The binder covers a mostly helical surface of a bacterial MarR-family transcriptional regulator, where phenylalanines, leucines and alanines lie among charged side chains. The binder is a nanobody, and both chains are numbered sequentially, without an antibody numbering scheme.

Target: MGEEKDLLSGDYRALAEFRYQIRKFLRFSEEAARTAGLEPQQHQLLLAVKGLPEGARATIGEIADRLQIQHHSTVELVDRLEQHGYVNRKRSDRDKREVLIVLTPKSERILRELSVHHQELLLEHGTSLVTSLKKSMNAKDRGKKEKSAPAKLKSRAAAAQD

Starting nanobody: QVQLQESGGGLVQPGGSLRLSCAASGSIFRLSIVGWYRQAPGKQRELVAAIIGATAANYADSVKGRFTISRDNAKNTVYLQMNSLKPEDTAVYYCTAFTFLSAGFYWGQGTQVTVSS

The two are predicted to dock like this:
Amino acid sequence: MGEEKDLLSGDYRALAEFRYQIRKFLRFSEEAARTAGLEPQQHQLLLAVKGLPEGARATIGEIADRLQIQHHSTVELVDRLEQHGYVNRKRSDRDKREVLIVLTPKSERILRELSVHHQELLLEHGTSLVTSLKKSMNAKDRGKKEKSAPAKLKSRAAAAQD
Amino acid sequence: QVQLQESGGGLVQPGGSLRLSCAASGSIFRLSIVGWYRQAPGKQRELVAAIIGATAANYADSVKGRFTISRDNAKNTVYLQMNSLKPEDTAVYYCTAFTFLSAGFYWGQGTQVTVSS
Repeated sequence: MGEEKDLLSGDYRALAEFRYQIRKFLRFSEEAARTAGLEPQQHQLLLAVKGLPEGARATIGEIADRLQIQHHSTVELVDRLEQHGYVNRKRSDRDKREVLIVLTPKSERILRELSVHHQELLLEHGTSLVTSLKKSMNAKDRGKKEKSAPAKLKSRAAAAQD
Repeated sequence: QVQLQESGGGLVQPGGSLRLSCAASGSIFRLSIVGWYRQAPGKQRELVAAIIGATAANYADSVKGRFTISRDNAKNTVYLQMNSLKPEDTAVYYCTAFTFLSAGFYWGQGTQVTVSS
């Protein structure tokens, strides 16, 4: 613990690599959403609604919290999604002042196709993201027991055709 | 590393049809977002169609209902069926792939489509 005030070069590399892997995934996910005819935030709204924990209710407030955006921005997203037939507003039987956002069959189909594709992507390429996170969390342990650099993060070499 | 090779371009009369093919090399084709862009002389390159998965496709408004994109992952090939061609469709058509590994676009060399009587 005496050396914890100074970060090693490997610590910076692990932190940087973790951010790089996140950016790659997010950039790909955004292009996938656009290809399916959705703005990235619309895709994330549909996923947030579908992926709510059991017992959670898909109110505008809950969705805004899950997306980490303002309430009024969530209203605008829902309005556009409803206009295009991706969601409906439904009054709650429990509390008639409460409006729930419900996916339509149209949006469920699109969300399923995107989600299956993303899952396959993570199965094939997600190890780099997991490894970079673990290295970022355990950098001190890596410095104590140097044996080999983990993870061949070779994705940049394979992609250097642009 | 992804390499893309277009084929199927040529000269066609208005109202005619063409089918463009794009053969991809490399192991990442199945999971890539693939598509077609075009560029007419003096114009900006524009999206024509793109596809992810089996059926999630997006089309430029100018080609909706006339063009169909499809892919065959077993052959590492993407297709563009172009029907009811108009002189305005004249352009160099580029095959593209957006890959996870690079988080970027790969481009083919392009194939010329000319619609003229």

Every structure and change in binding here is computed rather than measured. Each round makes one or more swaps in the incumbent, the best design so far. Swaps always name nanobody residues, here in its binding loops CDR1, CDR2 and CDR3.

## Round 1: T55S

Q: Does T55S in CDR2 weaken the interaction with the target?

A: No, the predicted interaction is essentially unaffected. Serine keeps threonine's hydrogen bonds to target E113, so the lost methyl group seems dispensable. The starting design remains the incumbent.

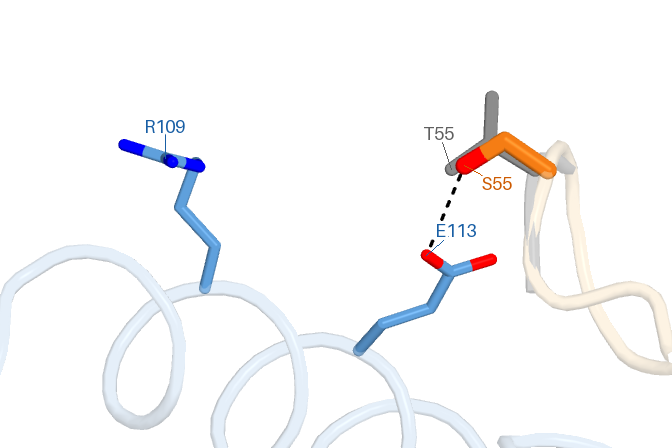
T55S beside target R109 and E113, with the old side chain gray, the new one orange and target residues blue. In every panel, a dashed line is a polar contact in that particular model; the description keeps to bonds found in a majority of the models.

## Round 2: L31F

Q: Does the L31F variant hold on to the target more tightly?

A: Seemingly not; its modelled grip loosens. In CDR1, L31 rests against target L121 and E124 and makes a backbone hydrogen bond to H117. Phenylalanine may fit poorly there, though the variant cannot be placed reliably enough to tell. L31 stays.

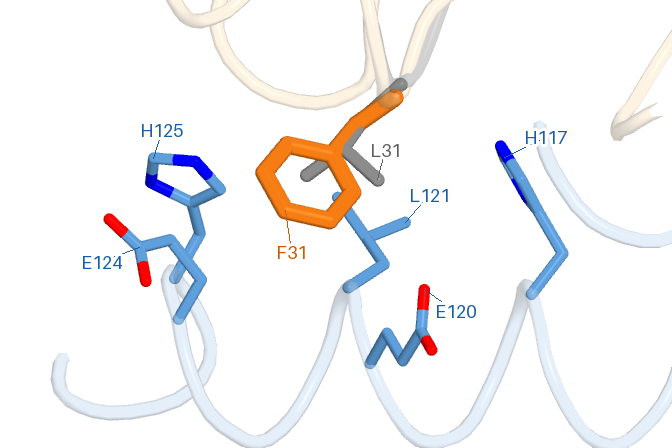
L31F with target H117, E120, L121, E124 and H125.

## Round 3: L31G/F98I/F100N

Q: Does L31G/F98I/F100N bind more tightly than the incumbent?

A: No; predicted binding is far weaker. In CDR3, F98 lies against target R27, F28 and E31, and F100 against target K24, F25, F28, L121 and H125. Removing both rings and the CDR1 leucine probably strips away much nonpolar contact, but no dependable pose emerges and no swap can be blamed alone. None is kept.

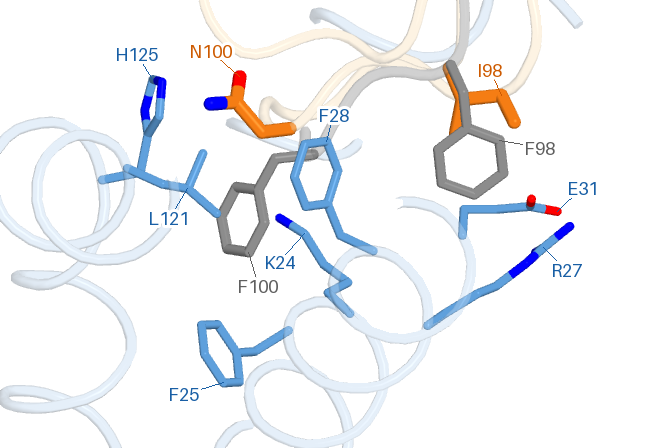
F100N and F98I, laid onto the earlier design's pose, with target K24, F25, R27, F28, E31, L121 and H125.

## Round 4: R30V

Q: Is the effect of R30V on affinity enhancing, neutral or detrimental?

A: Strongly detrimental, by prediction. R30 in CDR1 forms salt bridges with target E120 and E124, which short, uncharged valine cannot make. Their loss is the likely cause, although the variant's pose is uncertain. Arginine stays.

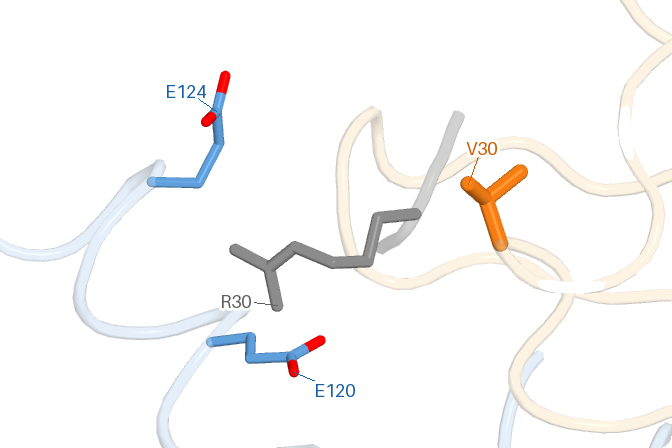
R30V with target E120 and E124.

## Round 5: Y106W

Q: Does Y106W in CDR3 weaken the interaction?

A: No, computed binding hardly changes. Neither ring makes lasting contact with the target, so the larger one apparently has nothing to add. The incumbent stands.

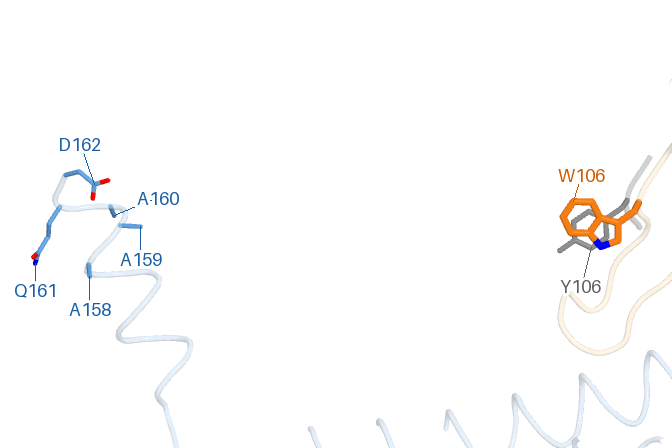
Y106W with target A158 through D162.

## Round 6: L101E/S102T/A103H

Q: Does the CDR3 variant L101E/S102T/A103H hold on more tightly?

A: Seemingly not; its predicted grip stays similar, in a different pose. Originally, L101 and A103 make backbone hydrogen bonds to target K24 and R27 respectively, and L101 leans on target H125. Now E101 only grazes target E124, while H103 meets target F28 and L121. Position 102 has no steady contact either way. Gains may offset losses, and the swaps are dropped.

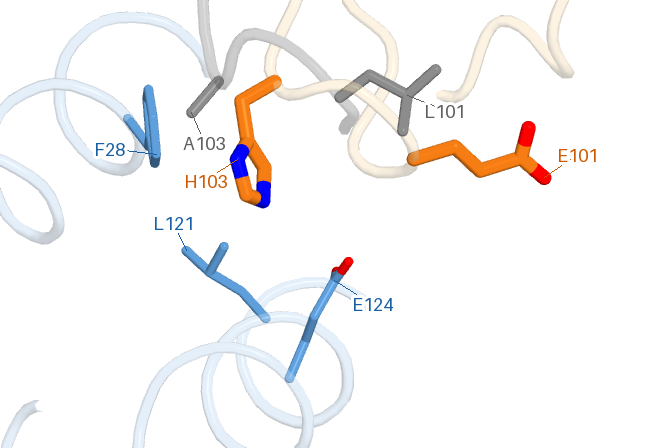
A103H and L101E with target F28, L121 and E124, the old binder laid onto the new pose.

## Round 7: F100Y

Q: Does F100Y bind more tightly than the incumbent?

A: Yes, it is predicted to bind more tightly. Both rings sit among target K24, F25, F28, L121 and H125, so the contacts do not explain the gain. Tyrosine's hydroxyl may suit the polar rim of this hydrophobic patch. Y100 enters the incumbent.

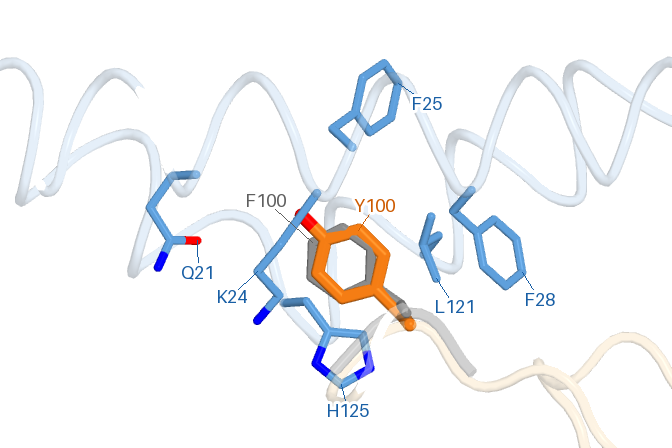
F100Y among target Q21, K24, F25, F28, L121 and H125.

## Round 8: A56L

Q: Is A56L in CDR2 enhancing, neutral or detrimental?

A: Enhancing, for computed affinity. Alanine touches target A36 and E113, with a backbone hydrogen bond to the latter. Leucine loses that bond but keeps both neighbours and reaches target L114, suggesting that added nonpolar packing more than compensates. L56 is carried forward with Y100.

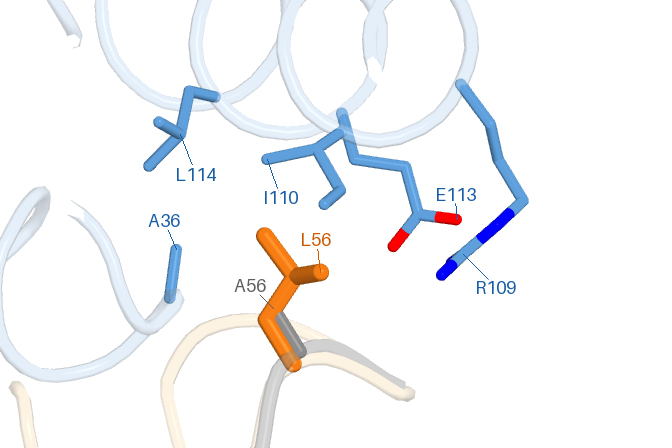
A56L with target A36, R109, I110, E113 and L114.

## Round 9: T55Q

Q: Does T55Q weaken the interaction?

A: No, the modelled interaction is about the same. Threonine hydrogen-bonds to target E113, whereas the longer glutamine merely brushes it. That bond therefore appears to contribute little. T55 stays.

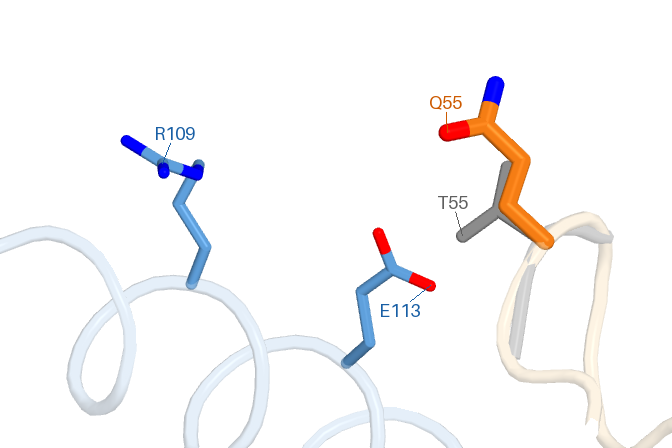
T55Q with target R109 and E113.

## Round 10: A50F/T55V/L101D

Q: Does A50F/T55V/L101D hold the target more tightly?

A: Seemingly not; its predicted grip loosens. In CDR2, F50 skims target T35 just as alanine does, and V55 rests on target E113 without threonine's hydrogen bond. In CDR3, D101 trades packing on target H125 for a salt bridge with K24. Nearby, binder S102 gains a backbone hydrogen bond to target R27, and binder A103 loses its packing on target K24. A new salt bridge evidently does not guarantee a net gain, and the set is dropped.

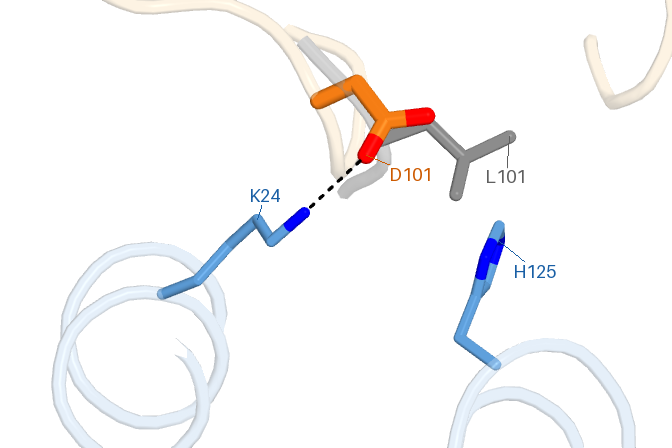
L101D with target K24 and H125.

## Round 11: L31G/Y100F/A103D

Q: Does L31G/Y100F/A103D bind more tightly than the incumbent?

A: No; computed binding is far weaker. The backbone hydrogen bonds at positions 31 and 103 survive, but packing thins at every swap: G31 loses target L121 and E124, F100 loses target F25, and D103 loses target K24. These losses plausibly add up. The incumbent is unchanged.

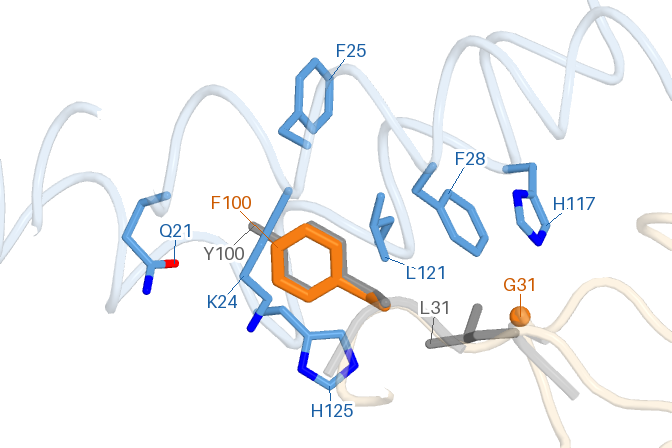
Y100F and L31G with target K24, F25, F28, H117, L121 and H125.

## Round 12: A57L

Q: Is A57L in CDR2 enhancing, neutral or detrimental?

A: Detrimental, in the prediction. Alanine lightly touches target T35, while leucine finds no steady partner. Its neighbours shift too: binder L56 loses target A36, binder I52 exchanges target H117 for A36, and binder N58 trades packing on target T35 for a hydrogen bond to its backbone. The extra bulk may unsettle the loop. A57 stays.

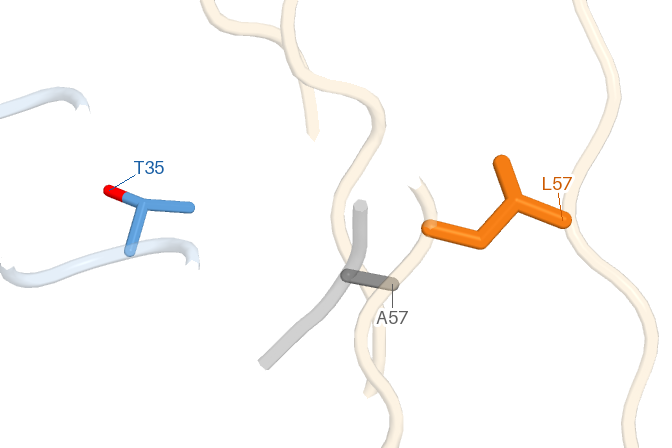
A57L with target T35.

## Round 13: I28N/L101E/A103V

Q: Does I28N/L101E/A103V weaken the interaction?

A: No, the predicted interaction tightens. N28 in CDR1 remains peripheral, grazing target E124 as well as H125. E101 keeps leucine's contact with target H125 and adds a backbone hydrogen bond to K24. V103 keeps alanine's contacts and adds packing on target R27, which binder F98 gives up. CDR3 may sit better along these long basic side chains, though no swap can be credited alone. All three join the incumbent.

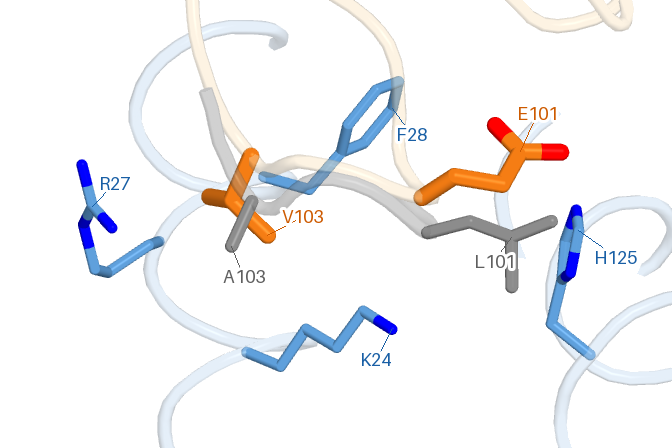
A103V and L101E with target K24, R27, F28 and H125.

## Round 14: A54P

Q: Does the A54P variant hold on more tightly?

A: Seemingly not; its modelled grip stays similar. Neither residue steadily touches the target, and CDR2 appears to tolerate proline's rigidity here. A54 is retained.

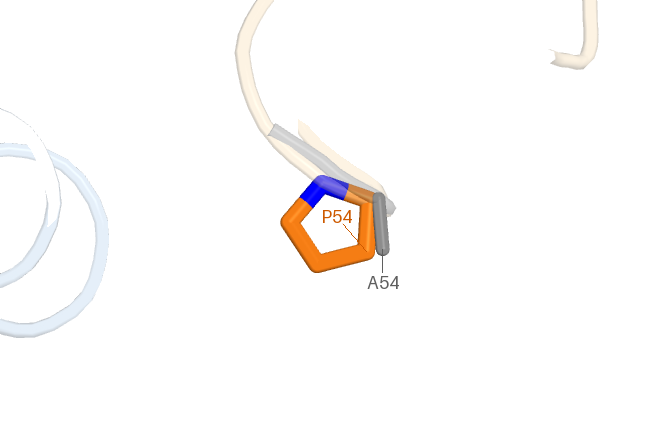
A54P, with no target residue close enough to be drawn.

## Round 15: I52V/N58T/Y100F

Q: Does I52V/N58T/Y100F bind more tightly than the incumbent?

A: No, predicted binding is essentially unchanged. V52 still meets target A32, T35 and H117, F100 keeps tyrosine's neighbours, and T58 adds a hydrogen bond between its backbone and that of target T35. Binder R30 regains its salt bridge to target E124, and binder A54 and T55 regain backbone bonds to target E113, while binder F105 loses target E31. The gains may mask a cost of removing tyrosine. The incumbent stands.

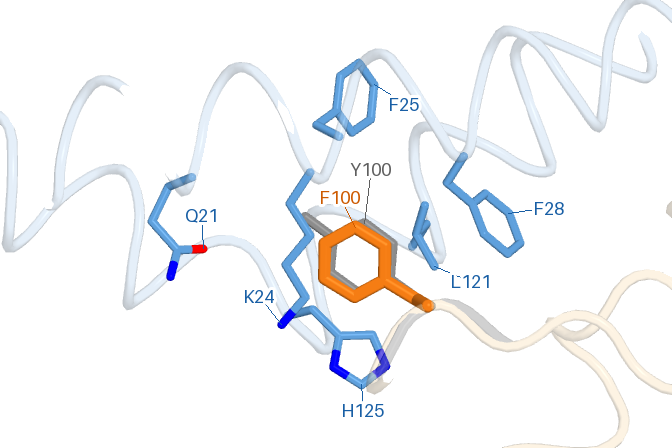
Y100F among target Q21, K24, F25, F28, L121 and H125.

## Round 16: L31Y/A57G/Y100F

Q: Is L31Y/A57G/Y100F enhancing, neutral or detrimental?

A: Detrimental, with a large fall in computed affinity. Y31 keeps leucine's contacts and adds target E120, and F100 keeps tyrosine's. G57 loses a faint touch on target T35, and binder L56 loses contact with target I110. These small changes do not account for so large a fall. The swaps are discarded.

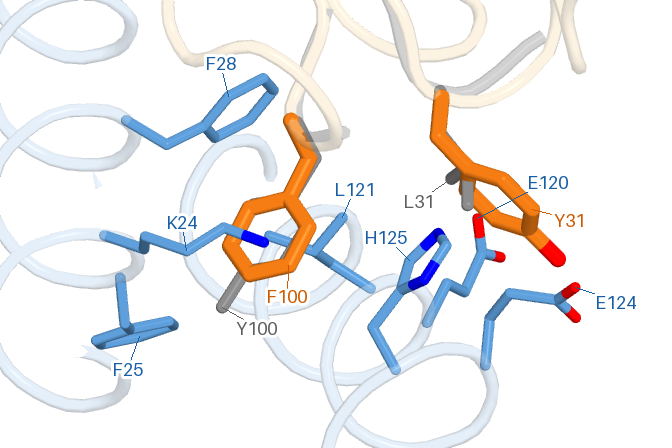
Y100F and L31Y with target K24, F25, F28, E120, L121, E124 and H125.

## Round 17: R30W/I52Y/G53P

Q: Does R30W/I52Y/G53P weaken the interaction?

A: Yes, it greatly weakens the predicted interaction. W30 forfeits the salt bridge to target E120 and only brushes E124. In CDR2, Y52 adds packing on target A36 and L114 and hydrogen bonds to the backbone of A32 and A36, while P53 presses on target H117. Binder I33 shifts from target E31 and T35 to H117, and binder L56 loses target I110. Losing arginine is a likely contributor, given R30V, but crowding in CDR2 may also matter. None is kept.

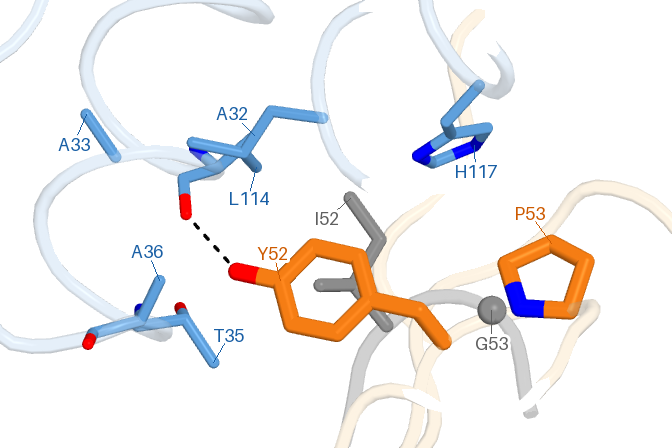
I52Y and G53P with target A32, A33, T35, A36, L114 and H117.

## What the target wants

The best design is the incumbent from round 13, I28N/A56L/F100Y/L101E/A103V. It is predicted to bind far better than the start, with a confidently modelled interface.

Final nanobody: QVQLQESGGGLVQPGGSLRLSCAASGSNFRLSIVGWYRQAPGKQRELVAAIIGATLANYADSVKGRFTISRDNAKNTVYLQMNSLKPEDTAVYYCTAFTYESVGFYWGQGTQVTVSS

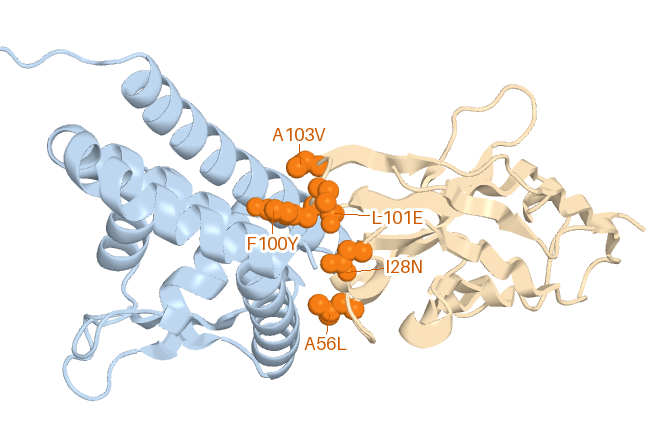
The final complex, with the target pale blue, the binder pale orange and side chains that differ from the start as orange spheres.

In CDR1, the predictions favor arginine at 30, facing target E120 and E124, and leucine at 31, against target L121. Every variant that replaces either fares worse, although only R30V and L31F test them alone.

In CDR3, they favor an aromatic ring at 100, preferably tyrosine, on target F25, F28 and L121. Binder F98 and I33 also cover target F28, but neither is tested alone. Glutamate at 101 and valine at 103, along target K24, R27 and H125, are favored as a set with binder N28.

In CDR2, they favor leucine at 56, reaching target I110 and L114, with an aliphatic residue at 52 and alanine at 57. Positions 54 and 55 tolerate the single swaps tried, as does 106 in CDR3.

The changes to avoid are removing the charge at 30, putting glycine or an aromatic ring at 31, and adding bulk at 57. Extra contacts alone do not ensure better predicted binding.